Student: The target is a bacterial cyclase, possibly just one domain of it, and the binder is a 92-residue minibinder.

Target sequence: MVRESPFGDSRGSKTKKEINVITLIARHQVADWDKWFAVYEEQRGQLAGMGVTGEAALRSTTDGNDVVVRHEFDSLEAAEEFIKQTENPEMAEALRAGGVDPDTLTMELFHCH

Starting binder: SNAAAYFFGIDLEAAVLELIEEVEALLAENGSDEERAEIASLVSALRASIEELKRLQREGLGNSPEYERVFKEFIRLLRELARRRDERRARQ

This is the structural model for those sequences.
């Protein structure tokens, strides 16, 4: 975790210096907002060390267990690799154990302009 | 290698500890000696797998095939304990 980031410093080897910021919007149900948010709040400070340049947790105004998490990445490749890593059955079971319903999880990527 | 946990706001060790506590409480009500022994063995294996994952992470082996193998076994054990919890809940 600490030693690697999917957003690694590959910029030092690139010929162009632009950063294409990519926003990941992840939406899912949680079993209990208060429990989920307490963990997220405790851990969100770690995201910068993993290459996430911006983040937010959003709670639906009509369903308090309907959550959107926004994460920003420095490249499309980094965001796509993250999504690929989350698509295995072991990760789905880990999410469920942690109070995130993987059957409701959607993830979409956007260019940030 | 557990970067996704931070992105989704989950704490797997805490979740396992809560599951263990719940199963042990359910068994305290009407669990047999045989069931208690089976659950104790499963809990011991779960705790051992957590410690092994932590060791591999500290040694910089979080992306290693060994970490992947232990993580798959950890998830298998977690699913089994959760299944046992669900079965006991249905009896209550």

How does the binder sit?

Tutor: Its helix 1 and the following loop lie against a largely hydrophobic surface. Binder F7 meets target residues including L47, H71 and F82, while binder F8 meets H28, F82, T86, L95 and L105. The backbones of binder F8 and I10 hydrogen-bond to target W36 and Q43, respectively. Binder helices 2 and 4 cover the target helix bearing E90, E93, A94 and A97. All structures and outcomes here are model predictions, and experiments might show something different.

Student: What does Y6V do, in binder helix 1?

Tutor: It is predicted to destabilize the complex. Valine keeps tyrosine's target partners, Q43, Q46 and M50, and adds L47, but binder A4 loses target M91 and binder F7 exchanges some neighbors. Perhaps the broad ring covers this partly polar patch better. The starting design remains the baseline, against which each variant is compared.

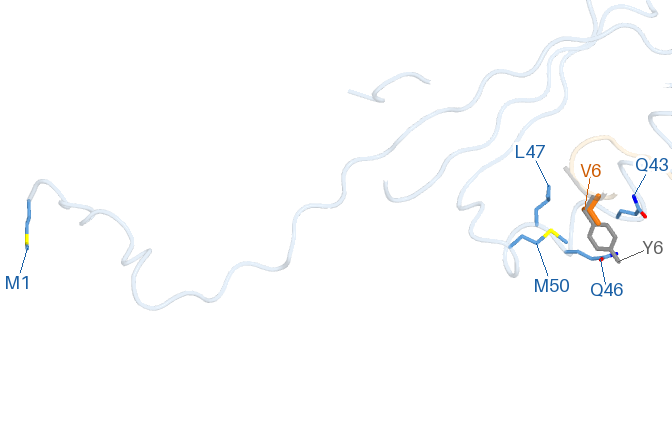
Y6V near target Q43, Q46, L47 and M50, with the old side chain gray, the new one orange and target residues blue. Each close-up shows one of several predicted models, with close polar atoms joined by dashes; the text counts only contacts that most of the models share.

Student: And I75Y, in helix 4?

Tutor: Predicted affinity decreases sharply. Binder I75 rests against target E90, E93 and A94, whereas the variant cannot be placed reliably. A long aromatic side chain may not fit between these helices.

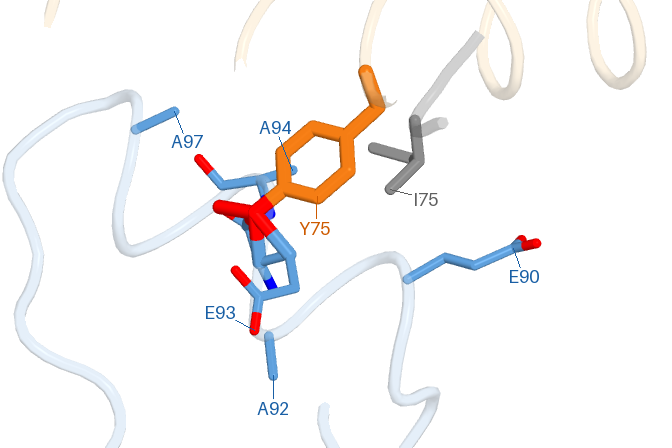
I75Y with target E90, E93, A94 and A97.

Student: What about A5L, back in helix 1?

Tutor: This variant is predicted to bind better. Alanine only grazes target Q43, while leucine reaches target M91, a plausible hydrophobic partner. Binder A4 also gains target F82. The improvement comes even though binder I10 loses A94 and binder D11 approaches the similarly charged target E42. A5L joins the baseline.

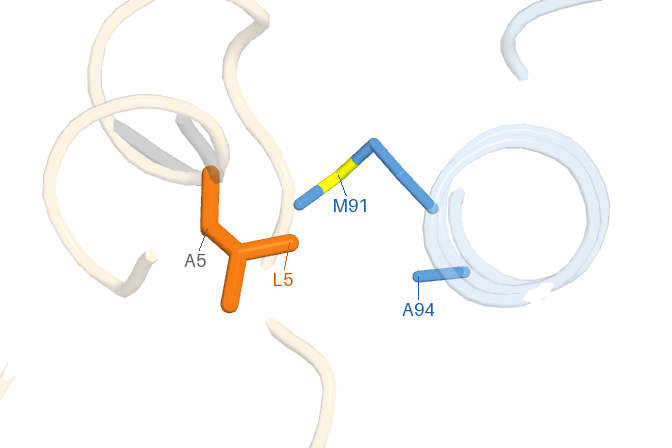
A5L beside target M91 and A94.

Student: Suppose A4V and D11N are added together?

Tutor: The pair is predicted to stabilize the complex. Valine retains alanine's contacts with target F82 and M91 and extends to Q85 and T86. In the binder loop, neutral asparagine removes the like-charge pairing with E42 and only brushes target V39 and Q43. Fuller packing and less repulsion could both help, but their shares cannot be separated. Both are carried forward.

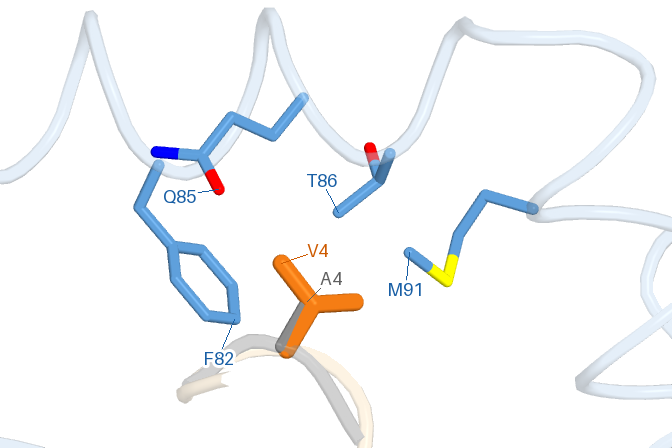
A4V among target F82, Q85, T86 and M91.

Student: How does N2W with N11F fare?

Tutor: It is predicted to bind much worse. The two binder asparagines have little or no contact with the target. Their replacements find partners, W2 at target M50 and F82, and F11 at H28, L105 and M107, but the binder sits differently. Several of those residues ordinarily surround binder F8, so the new rings may be competing with the original arrangement.

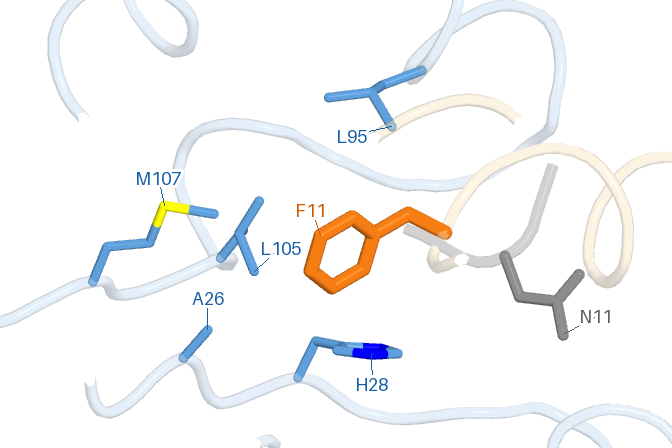
N11F with target H28, L105 and M107, the old binder superimposed on the new pose.

Student: What happens with A3L and F8Q?

Tutor: There is a large decrease in predicted affinity. Binder A3 touches target M50 in the baseline, but leucine finds no lasting partner. Glutamine keeps the backbone hydrogen bond to W36 while losing phenylalanine's packing against H28, F82, T86, L95 and L105. Binder V4 also leaves F82, Q85 and T86. Putting a polar amide in place of that ring is a likely cause, although A3L may contribute.

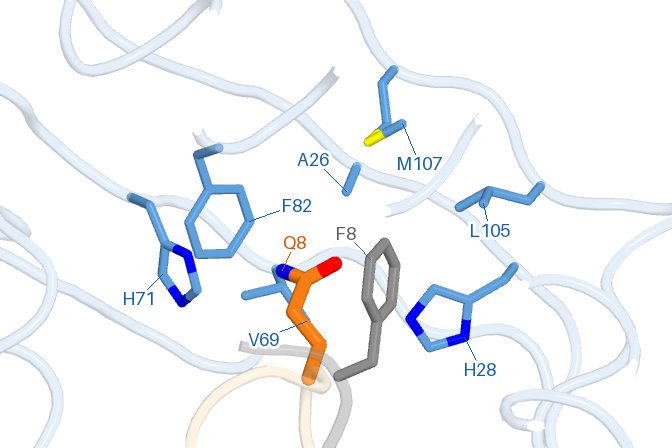
F8Q with target residues including H28, F82 and L105.

Student: And L5F, at a position already changed?

Tutor: It is predicted to destabilize the complex strongly. Leucine's contact with target M91 gives way to a model with no dependable placement. Since leucine improves on alanine, this site seems to welcome some hydrophobic bulk, but a rigid ring may be too large or the wrong shape.

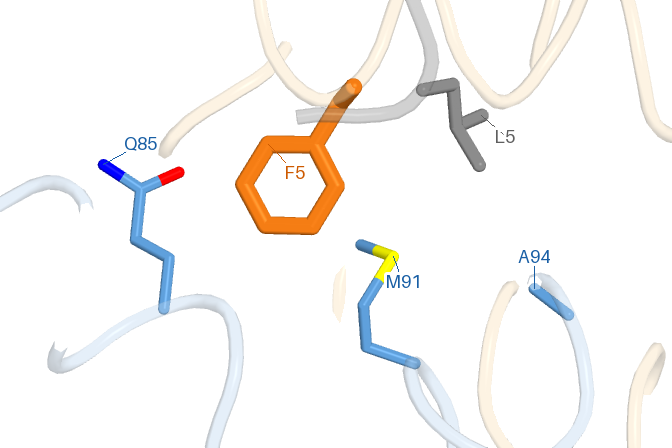
L5F near target Q85, M91 and A94, with the variant superimposed on the earlier pose.

Student: What do F7V and E18L do together?

Tutor: Predicted affinity decreases. In the current baseline, binder F7 contacts target L24, A26, V69, H71 and F82, and valine keeps only H71 and F82. In helix 2, E18L removes a salt bridge to target K35. Binder R79 gains one with E93, yet the variant still falls behind. Either substitution, or both, could be responsible.

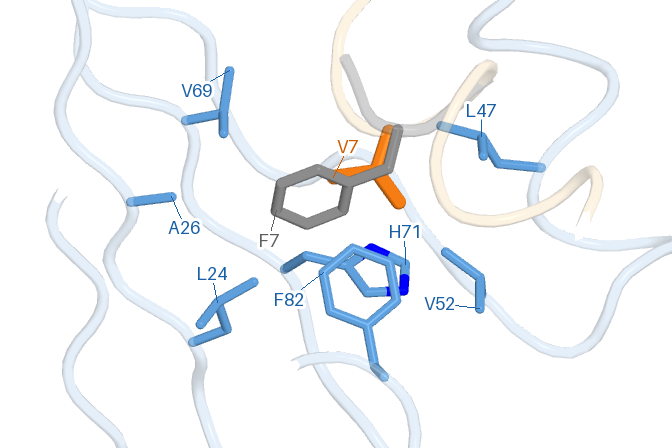
F7V with target L24, A26, V69, H71 and F82.

Student: What about F7L alone?

Tutor: Predicted affinity is essentially unchanged. Leucine holds target L24, H71 and F82 and gives up A26 and V69, while binder F8 picks up A26. An aromatic ring therefore appears dispensable at position 7. The baseline keeps F7.

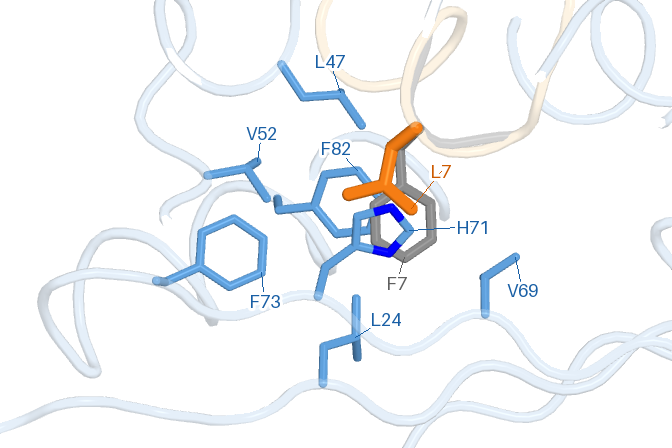
F7L with target L24, V69, H71 and F82.

Student: How about S1T with F71I?

Tutor: That combination is predicted to bind far worse. At the binder's N-terminus, serine has no persistent partner and threonine just skims target Q85 and M91. In helix 4, binder F71 lies against target E90 and M91, and isoleucine loses both. The shorter reach is a reasonable suspect, though this pair does not isolate it.

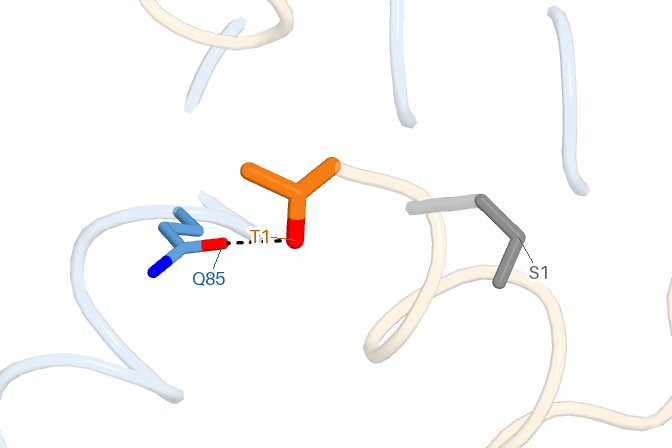
S1T near target Q85, with the old binder overlaid on the new pose.

Student: And I75L?

Tutor: It is predicted to destabilize the complex greatly. Leucine keeps target E90 and A94 but loses E93, and nearby binder F71 loses E90 and M91. Gains elsewhere, including a salt bridge from binder R79 to E93, do not compensate. With tyrosine also disfavored, isoleucine's particular shape, branched close to the backbone, may be what seats helix 4.

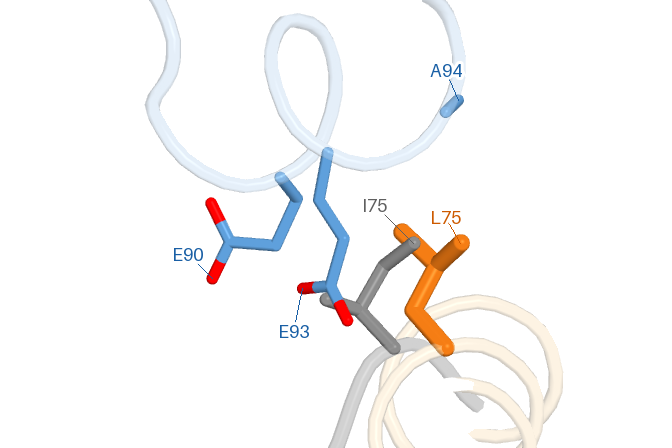
I75L against target E90, E93 and A94.

Student: What does the charge reversal E18R do?

Tutor: The variant is predicted to bind about as well as the baseline. The salt bridge to target K35 disappears, and arginine finds no regular partner, so that bridge seems to contribute little. This points toward F7V in the earlier pair, although leucine at position 18 could have a cost of its own. E18 stays.

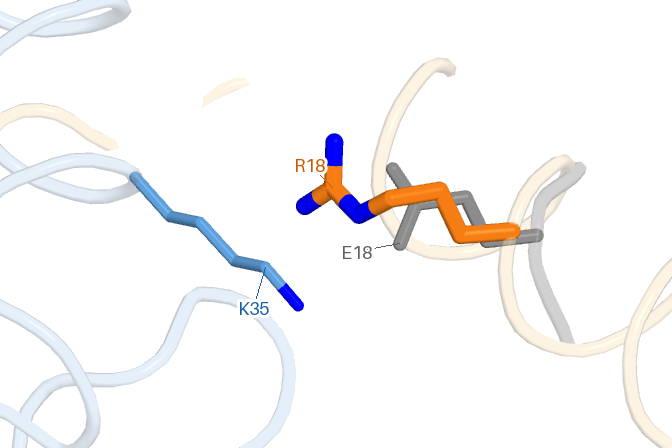
E18R beside target K35.

Student: And K72R, in helix 4?

Tutor: Predicted affinity hardly moves. Lysine already lies against target E90, and arginine keeps that contact while adding a salt bridge. Water competes for charged groups, which may explain why the bridge brings no clear benefit. The baseline retains K72.

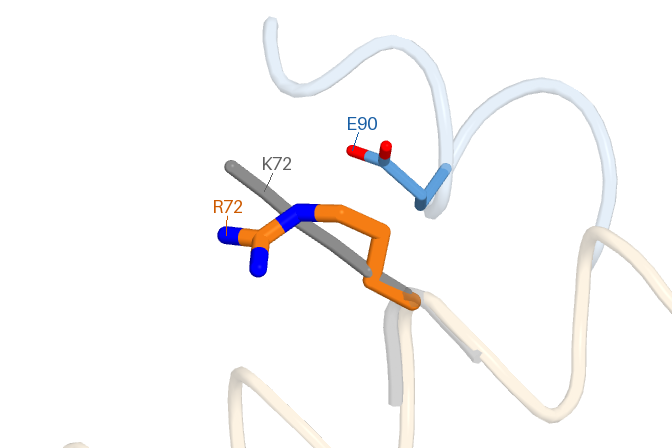
K72R beside target E90.

Student: What about L12G, in helix 2?

Tutor: Predicted affinity decreases steeply. Binder L12 rests on target A94, and the glycine variant has no trustworthy docked position. Glycine removes the hydrophobic side chain and tends to loosen helices, so both the interface and the binder's own fold could suffer.

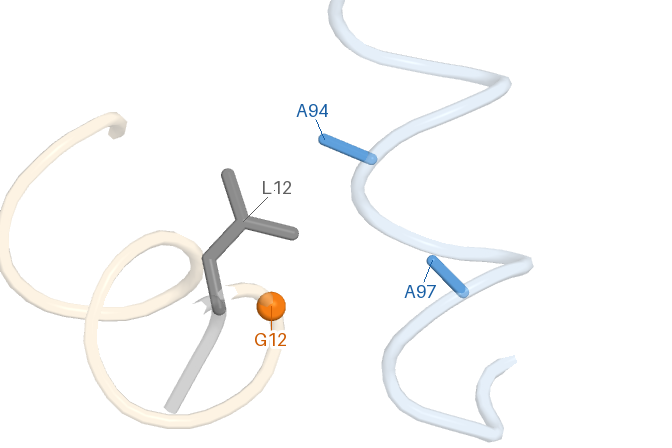
L12G near target A94 and A97, with the variant overlaid on the earlier pose.

Student: And G9A, in the loop after helix 1?

Tutor: It is predicted to bind substantially worse. Glycine lightly touches target W36, V39, Y40 and Q43, while alanine makes no consistent contact and the binder shifts. Despite new contacts elsewhere, binder V4 loses T86, and both V4 and L5 lose M91. The turn may need a backbone shape that favors glycine, or may lack room for a methyl group.

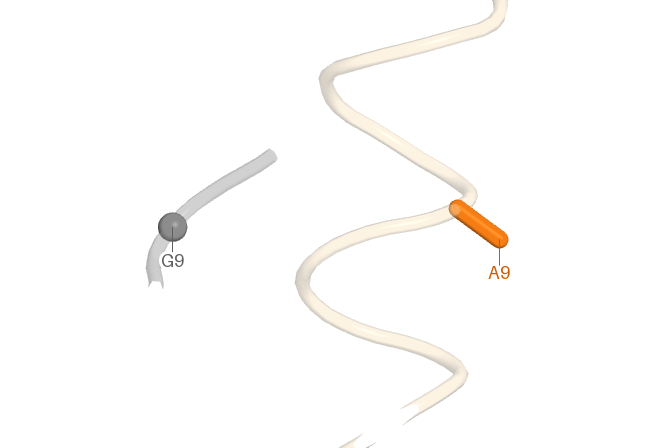
G9A, with the old binder overlaid on the new pose and no target residue near enough to draw.

Student: What happens with F7A?

Tutor: It is predicted to stabilize the complex. Alanine gives up target L24, A26 and V69, but keeps H71 and F82 and gains a backbone hydrogen bond to H71. Binder F8 gains A26, as it does with F7L. A small side chain may let the backbone settle closer to H71. Neither leucine nor the valine variant gains that bond, so merely trimming the ring seems insufficient. F7A enters the baseline.

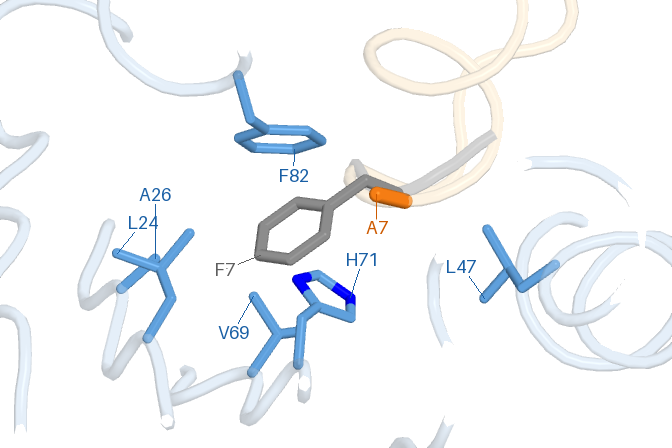
F7A with target L24, A26, V69, H71 and F82.

Student: Which design comes out best overall?

Tutor: The one carrying A4V, A5L, F7A and D11N. It is predicted to bind much better than the starting design, and its interface is modelled with confidence.

Final binder: SNAVLYAFGINLEAAVLELIEEVEALLAENGSDEERAEIASLVSALRASIEELKRLQREGLGNSPEYERVFKEFIRLLRELARRRDERRARQ

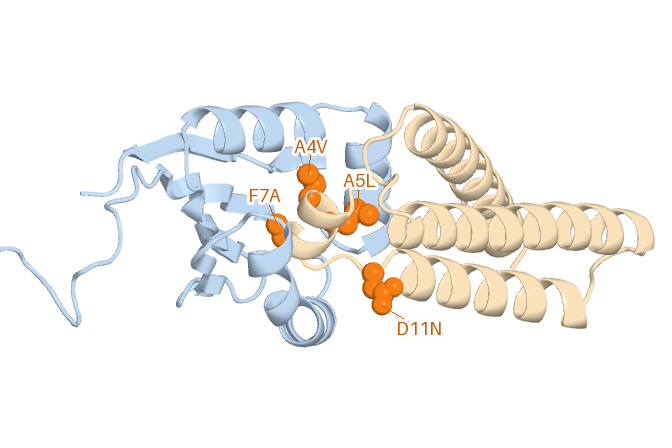
The whole final complex, with the target pale blue, the binder pale orange and side chains that differ from the start as orange spheres.

Student: So what does this target want from a binder?

Tutor: The predictions favor a closely fitted hydrophobic helix 1. Binder F8 sits among target A26, H28, F82, T86, L95 and L105, with L5 on M91 and Y6 across Q43, Q46 and M50. Position 7 does best as alanine, its backbone bonded to target H71. Valine at 4 and neutral asparagine at 11 are favored as a pair. In the loop, G9 appears to preserve the geometry, while the flanking backbone bonds to target W36 and Q43.

Along the target helix from E90 to A94, the predictions favor keeping binder L12, I75 and probably F71, with even leucine a poor replacement for I75. They discourage aromatic rings at 5 and 75, glycine at 12 and alanine at 9. The paired substitutions also suggest avoiding a polar residue at 8 and large rings at 2 and 11. Salt bridges from positions 18 and 72 make little predicted difference, so side-chain fit and backbone placement deserve attention first.